The surface covered by this minibinder was made largely of loops, with a few short stretches of helix and strand, and mixed exposed aromatic rings with several arginines. It belongs to an NAD-dependent epimerase/dehydratase family protein from Brachyspira. All structures and binding outcomes described here were computed, and none was measured in an assay.

Target sequence: MNIILVGASGYLGNKLLIDMKNKGYNILCLIRKTTDINKINQYTNLYLYVEDKDFIKKLNDFKSDILIYSACAYERNNIKYQDILEANFLLPIKLLIELKNLKTYIYIGTSLGKYTNTYALSKSQMAEWGKYYSITNNINFFNILLENFYGKNEPNDRFLHYIIKKLKNNEDIDLTDGKQKRDFVYIEDVINALNLIMESNLKGYIDIPIGSGKAISIRELVEYIKELLNSKSNLNFGAVPSRNNEYSGISDLSILNKIGFQPKYDFKSGIKKLL

Starting binder sequence: SLRELREAVENGGLEERIAALARVYRDPKREGVNDPRLQERLVDAADSLFFDDPGARESLRDVVEALESR

Predicted complex (target, then binder):
Amino acid sequence: MNIILVGASGYLGNKLLIDMKNKGYNILCLIRKTTDINKINQYTNLYLYVEDKDFIKKLNDFKSDILIYSACAYERNNIKYQDILEANFLLPIKLLIELKNLKTYIYIGTSLGKYTNTYALSKSQMAEWGKYYSITNNINFFNILLENFYGKNEPNDRFLHYIIKKLKNNEDIDLTDGKQKRDFVYIEDVINALNLIMESNLKGYIDIPIGSGKAISIRELVEYIKELLNSKSNLNFGAVPSRNNEYSGISDLSILNKIGFQPKYDFKSGIKKLL
Amino acid sequence: SLRELREAVENGGLEERIAALARVYRDPKREGVNDPRLQERLVDAADSLFFDDPGARESLRDVVEALESR
């Protein structure tokens, strides 16, 4: 299977690259000159730079049926609105329009509401173009509504890594009141869901939620990790403002269940993989 | 202070941002966070940090800039 992967140096994108290489897929990575090539070249020798004037022609010559768009402008220093728009909208729309004979476009979107920030807005706008193009051009466009995923070797600036580090060092932690809930999904379950989607007979435009189907509060999450680590840290709930009575969404896994997906992990079993 | 929060947003990590948020929340009147819309945005931005929401830093920067321009 020939796959174009965009965003292969990101946390999710790199896990996908490794998994697809281990499955014997033929993967072409579209990258930037600023990409850490060491994350890529040990898994594939097929990569193109977006700065190459001919990159569209070269992508079309690869004759891939599937594109996976996993690039995002996520928590990098000095990120600007222009960078968010380029990563989340302008490049993905250029690929949608200009790649010929592409049958399936898998776009890693977000479960955030469209007006949460410009990141979420740009993801939603891309999905609207994906829907339009799937109707008018008979392409499958799967907008992945991804929940909060976590796994081993996350960047140090991620919340779970920060919490684990503070708890291991018996350092006190300032927190919200901890009542807000989110669906946390283990990275291996995200990869398995994406594999099932790629192998499926799904057609047309589909919003596909990926999550664990369960919600956990910040309080439950932090208290559980503290218990597992036998930490002496004080948890200063309420030191940071939060909304009262916040309703959290739980992923609707009905589409994924129809194609054979069942999550392997809930938060309690998944977090143990990190400890 | 709001200056400390701006510094944490631009040059700090998650720990610095949380610490600066806690200090601003301790005395929101002194920091000029008594506008209800800006308070709601600050709460949403703090929430986004605790869930690693994509664009959380952007959201926080935007609130800080709005507070600074008053």

The binder had 70 residues, so any higher number below belongs to the target. Its second helix lay against Phe159, Tyr162 and the loop around Pro241, its third ran past Arg243 toward Ile218, and the following loop and fourth helix met Tyr74 to Asn77 and Asn117 to Tyr119. Each candidate was made from, and compared with, the best design so far, called the reference.

The first candidate was Leu14→Val/Arg57→Leu. Leu14 had rested against Phe159 and Tyr162, while Arg57 lay along Arg76 and Asn77 and hydrogen-bonded to the Arg76 backbone. With both substitutions in place, the binder was predicted to roughly match the reference, which stayed. Val14 reached only Tyr162, and Leu57 touched Glu75 instead. A new salt bridge from Asp47 to Arg182 may have offset the losses.

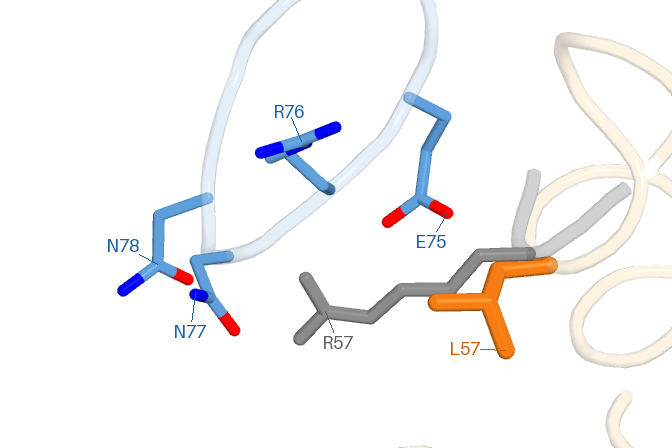
Arg57→Leu near the target's Glu75, Arg76 and Asn77, with the old side chain gray, the new one orange and target residues blue. Dashes in these pictures mark polar contacts in a single prediction; the text counts only contacts that most of the models share.

Glu58→Lys replaced a carboxylate that hydrogen-bonded to both the side chain and backbone of Thr118. In the modelled complex this was an affinity-reducing change, and it was dropped. Lys58 found no lasting partner, and Gly55 lost its backbone hydrogen bond to Asn117. This site probably needed a hydrogen-bond acceptor, which a lysine side chain cannot supply.

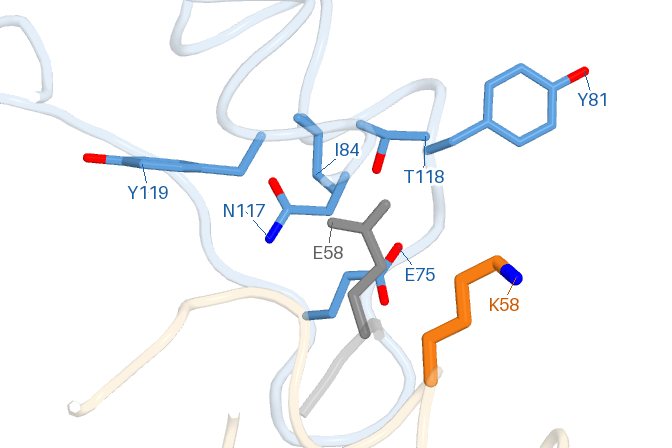
Glu58→Lys beside the target's Glu75, Asn117 and Thr118.

Phe50→Glu exchanged a ring that sat against Phe159, Leu175, Thr176 and Val240. The predicted result was an improvement, and this became the reference. Glu50 still touched Phe159, reached Ile218, and hydrogen-bonded to the side chain and backbone of Thr176. Ala22 and Leu42 also came into contact with Asp174 and Pro241, respectively. Although the site looked hydrophobic, satisfying the polar groups of Thr176 was apparently worth more than the ring.

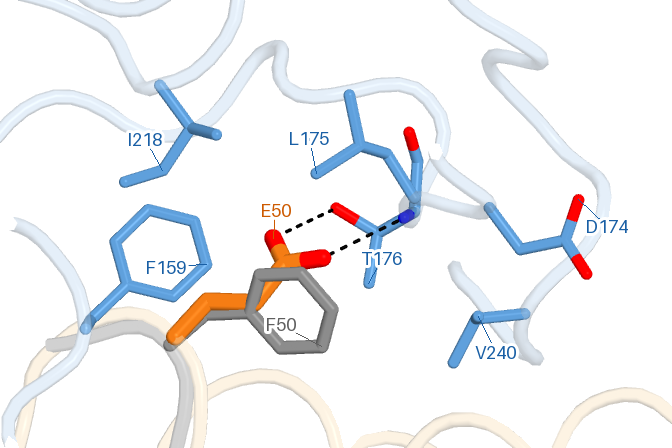
Phe50→Glu among the target's Phe159, Leu175, Thr176, Ile218 and Val240.

Val43→Asp altered a residue nestled against Pro241, Ser242 and Arg243. The modelled binder fell far short of the reference, and the substitution was discarded. Asp43 lost Pro241 and formed no salt bridge despite touching Arg243. A nonpolar contact had probably been traded for a poorly compensated charge.

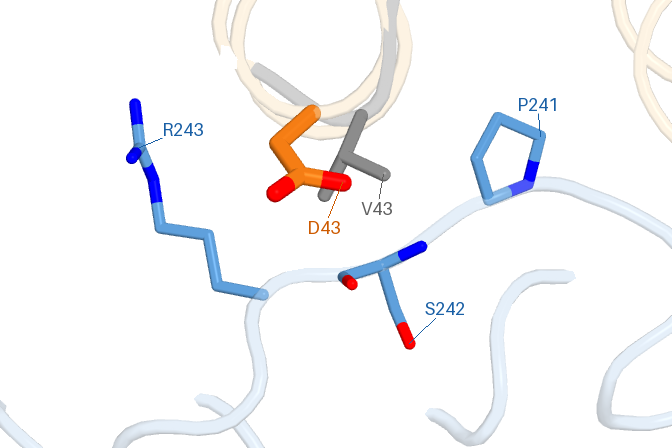
Val43→Asp beside the target's Pro241, Ser242 and Arg243.

Next came Tyr25→Trp/Asp47→Glu. In the reference, Tyr25 touched Ala239 and Pro241, and Asp47 only grazed Thr176 and Gln180. The pair was computed to enhance affinity, and both were carried forward. Trp25 covered Val240 and Pro241, while Glu47 contacted Gln180 and made a salt bridge to Arg243. The longer acid plausibly helped by reaching the arginine, although this candidate could not separate the two effects.

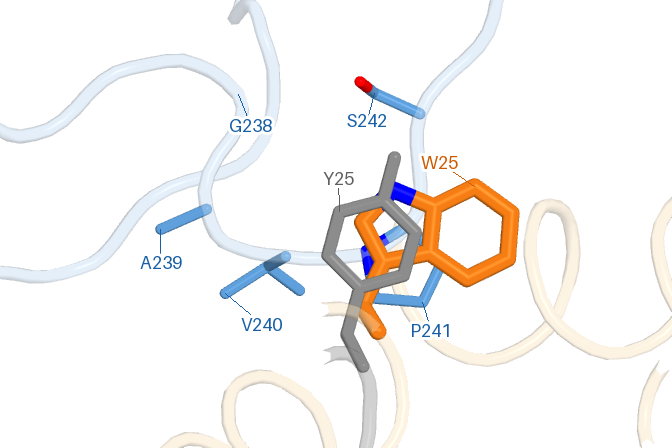
Tyr25→Trp along the target loop from Gly238 to Ser242.

In Leu14→Ile/Pro28→Val, the leucine had leaned on Phe159 and Tyr162, and the proline had no stable contact with the target. The prediction was an improvement, so both entered the reference. Ile14 kept both aromatic partners and added Asp157, whereas Val28 remained off the interface. Elsewhere, Asp53 exchanged its Arg182 salt bridge for a hydrogen bond to Asn117. Either a better fit at position 14 or the removal of a helical proline could have been responsible.

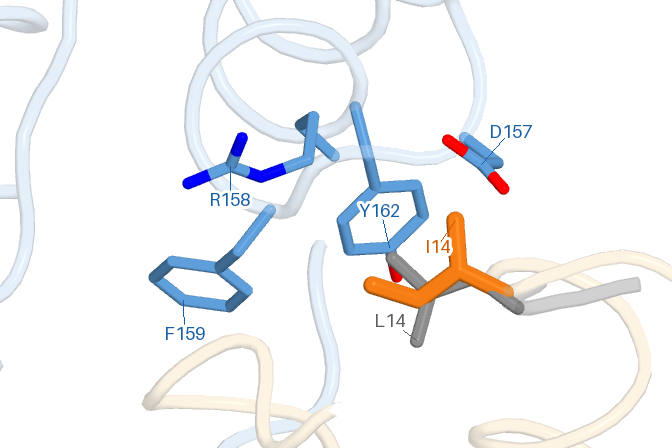
Leu14→Ile near the target's Asp157, Phe159 and Tyr162.

Trp25→Tyr restored the original residue where the indole had covered Val240 and Pro241. The binder was predicted to do about as well as the reference, which kept Trp25. Tyr25 touched the same residues plus Ala239. Either ring seemed adequate, suggesting that the earlier paired gain owed more to Glu47, though the background had since changed.

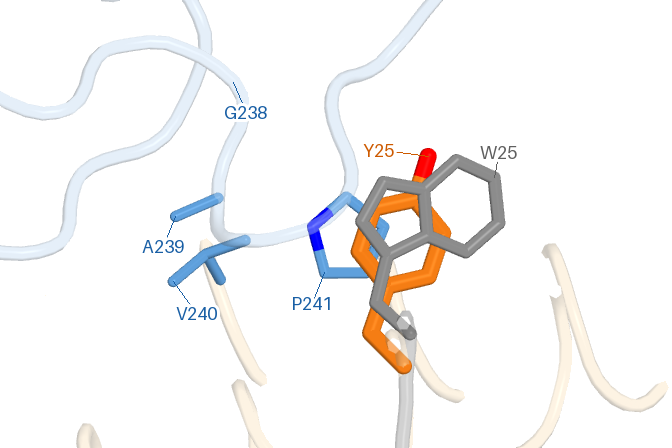
Trp25→Tyr beside the target's Ala239, Val240 and Pro241.

Leu42→Met changed another neighbor of Pro241. In the model it was essentially affinity-neutral and was not retained. Met42 preserved the contact, as might be expected from a nonpolar side chain of similar size.

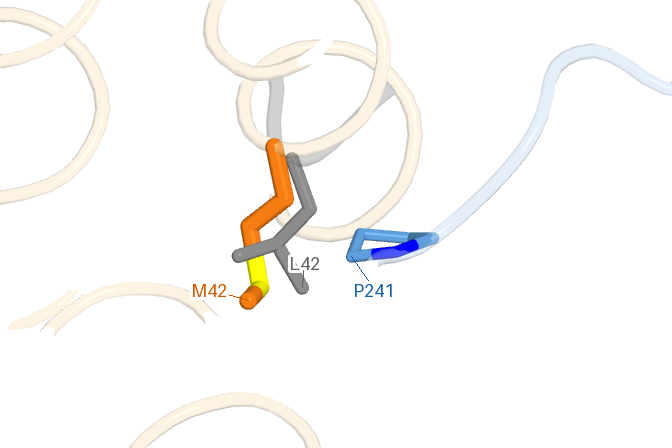
Leu42→Met next to the target's Pro241.

Leu21→Glu involved a residue that only brushed Val240. The computed outcome was a large setback, and the leucine stayed. Glu21 made no persistent target contact, Ile18 and Ala22 both lost Asp174, and Asp53 lost its hydrogen bond to Asn117. So slight an original contact hardly explains this; Leu21 may have supported the binder's own helix packing.

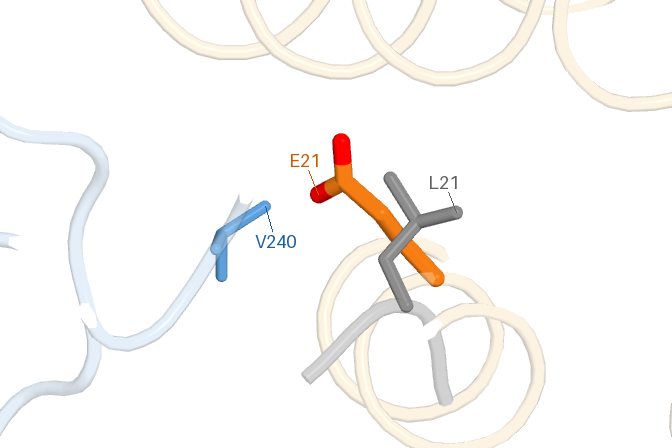
Leu21→Glu near the target's Val240.

Asp44→Asn/Glu50→Arg replaced two acids, one salt-bridged to Arg243 and the other hydrogen-bonded to Thr176. The resulting binder was predicted to underperform the reference badly and was set aside. Asn44 held Arg243 by a hydrogen bond alone. Arg50 kept the same neighbors but hydrogen-bonded to Gln180 instead of Thr176. Either loss could have mattered, and the added positive charge probably suited this arginine-rich surface poorly.

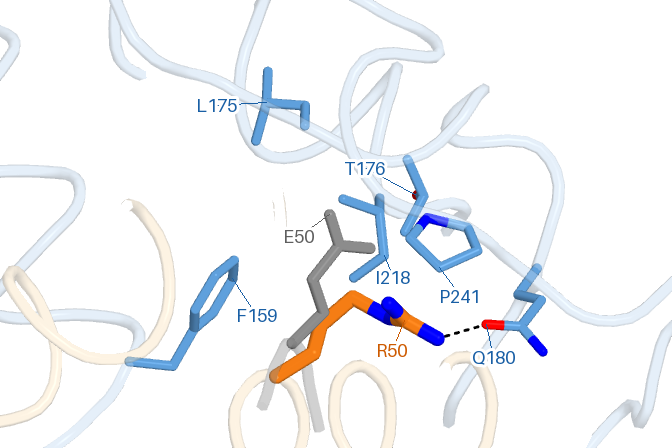
Glu50→Arg among the target's Phe159, Thr176, Gln180 and Ile218.

In Glu15→Met/Gly55→Leu, the glutamate had touched Tyr162 and paired with Lys166, close to the like-charged Glu171, while the glycine scarcely met Asn117. Predicted affinity fell sharply, and neither substitution was kept. Met15 retained only Tyr162. Leu55 gained contacts with Ile84 and Asn117 to Tyr119, but Arg57 no longer lay against Arg76. The lost salt bridge, or strain from a bulky residue in the loop, may have outweighed the extra contact.

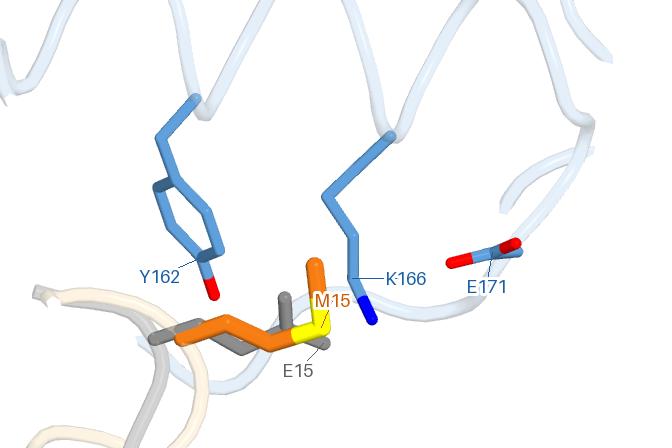
Glu15→Met near the target's Tyr162, Lys166 and Glu171.

Ala22→Leu/Glu58→Thr changed an alanine touching Asp174 and the glutamate bonded to Thr118. This was predicted to be a major setback, leaving the reference unchanged. Leu22 added Val240, but Trp25 lost that residue and Ile18 lost Asp174, which hints at crowding. Thr58 hydrogen-bonded to Glu75 and gave up Thr118. That loss echoed the lysine variant, though either substitution could have done the damage.

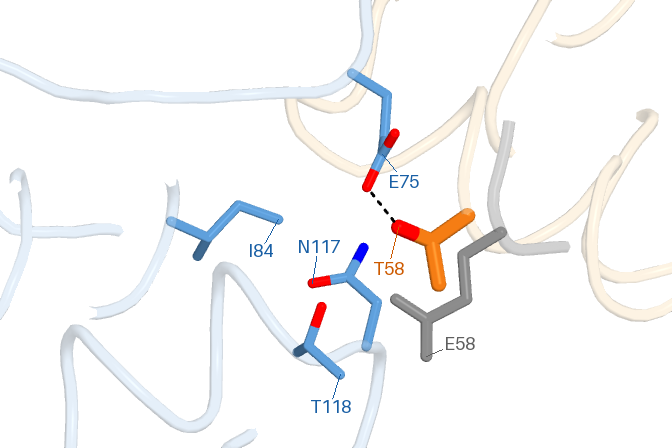
Glu58→Thr beside the target's Glu75, Asn117 and Thr118.

Val43→Trp put a large ring where valine met Pro241, Ser242 and Arg243. The modelled binder came out about level with the reference, so valine remained. Trp43 kept all these contacts and hydrogen-bonded to the Ser242 backbone. Taken with the aspartate result, this suggested that nonpolar contact with Pro241 mattered more than size.

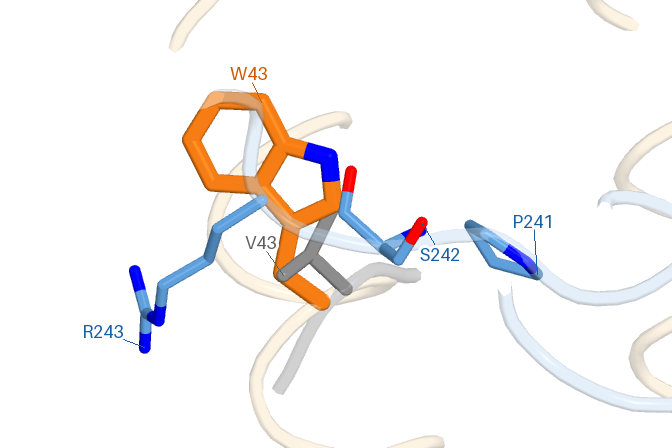
Val43→Trp against the target's Pro241, Ser242 and Arg243.

Leu42→Ala/Glu47→Pro replaced a leucine resting on Pro241 and a glutamate salt-bridged to Arg243. The computed effect was strongly affinity-reducing, and the pair was dropped. Each new residue barely reached its predecessor's partner, Glu50 lost Ile218, and Asp52 lost its salt bridge to Arg158. Proline may also have distorted the third helix, but its share cannot be separated from the alanine's.

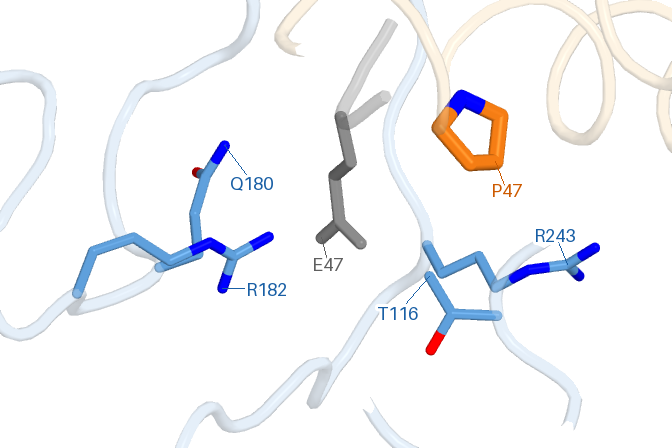
Glu47→Pro near the target's Gln180, Arg182 and Arg243.

The best design overall therefore carried Leu14→Ile/Tyr25→Trp/Pro28→Val/Asp47→Glu/Phe50→Glu. It was predicted to bind far better than the starting design, with a confidently modelled interface.

Final binder sequence: SLRELREAVENGGIEERIAALARVWRDVKREGVNDPRLQERLVDAAESLEFDDPGARESLRDVVEALESR

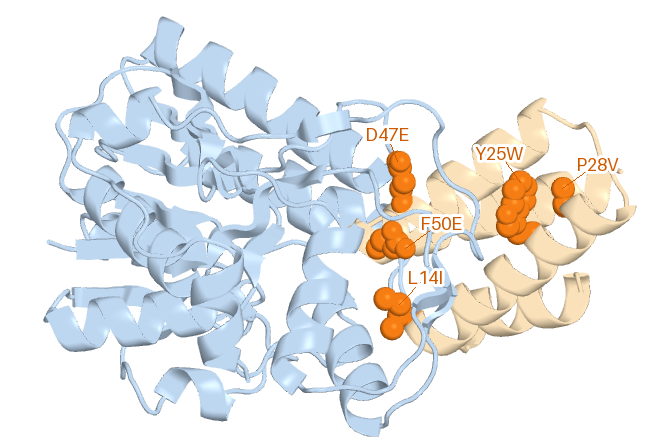
The whole final complex, with the target pale blue, the binder pale orange and side chains that differ from the start as orange spheres.

For this target, the predictions favored glutamates at binder positions 50 and 58, accepting hydrogen bonds from Thr176 and Thr118; both were supported by single substitutions. They also favored, on evidence from paired substitutions, acids at 44 and 47 facing Arg243 and at 15 facing Lys166. The preferred nonpolar contacts were isoleucine at 14 against Phe159 and Tyr162, and, around Pro241, tyrosine or tryptophan at 25, leucine or methionine at 42, and valine or tryptophan at 43. Ile18 and the stretch from Phe51 to Pro54 also carried the modelled interface but were never varied. The predictions argued against acids at 21 or 43 and lysine at 58 and, less conclusively, against arginine at 50, proline at 47 and added bulk at 22 or 55.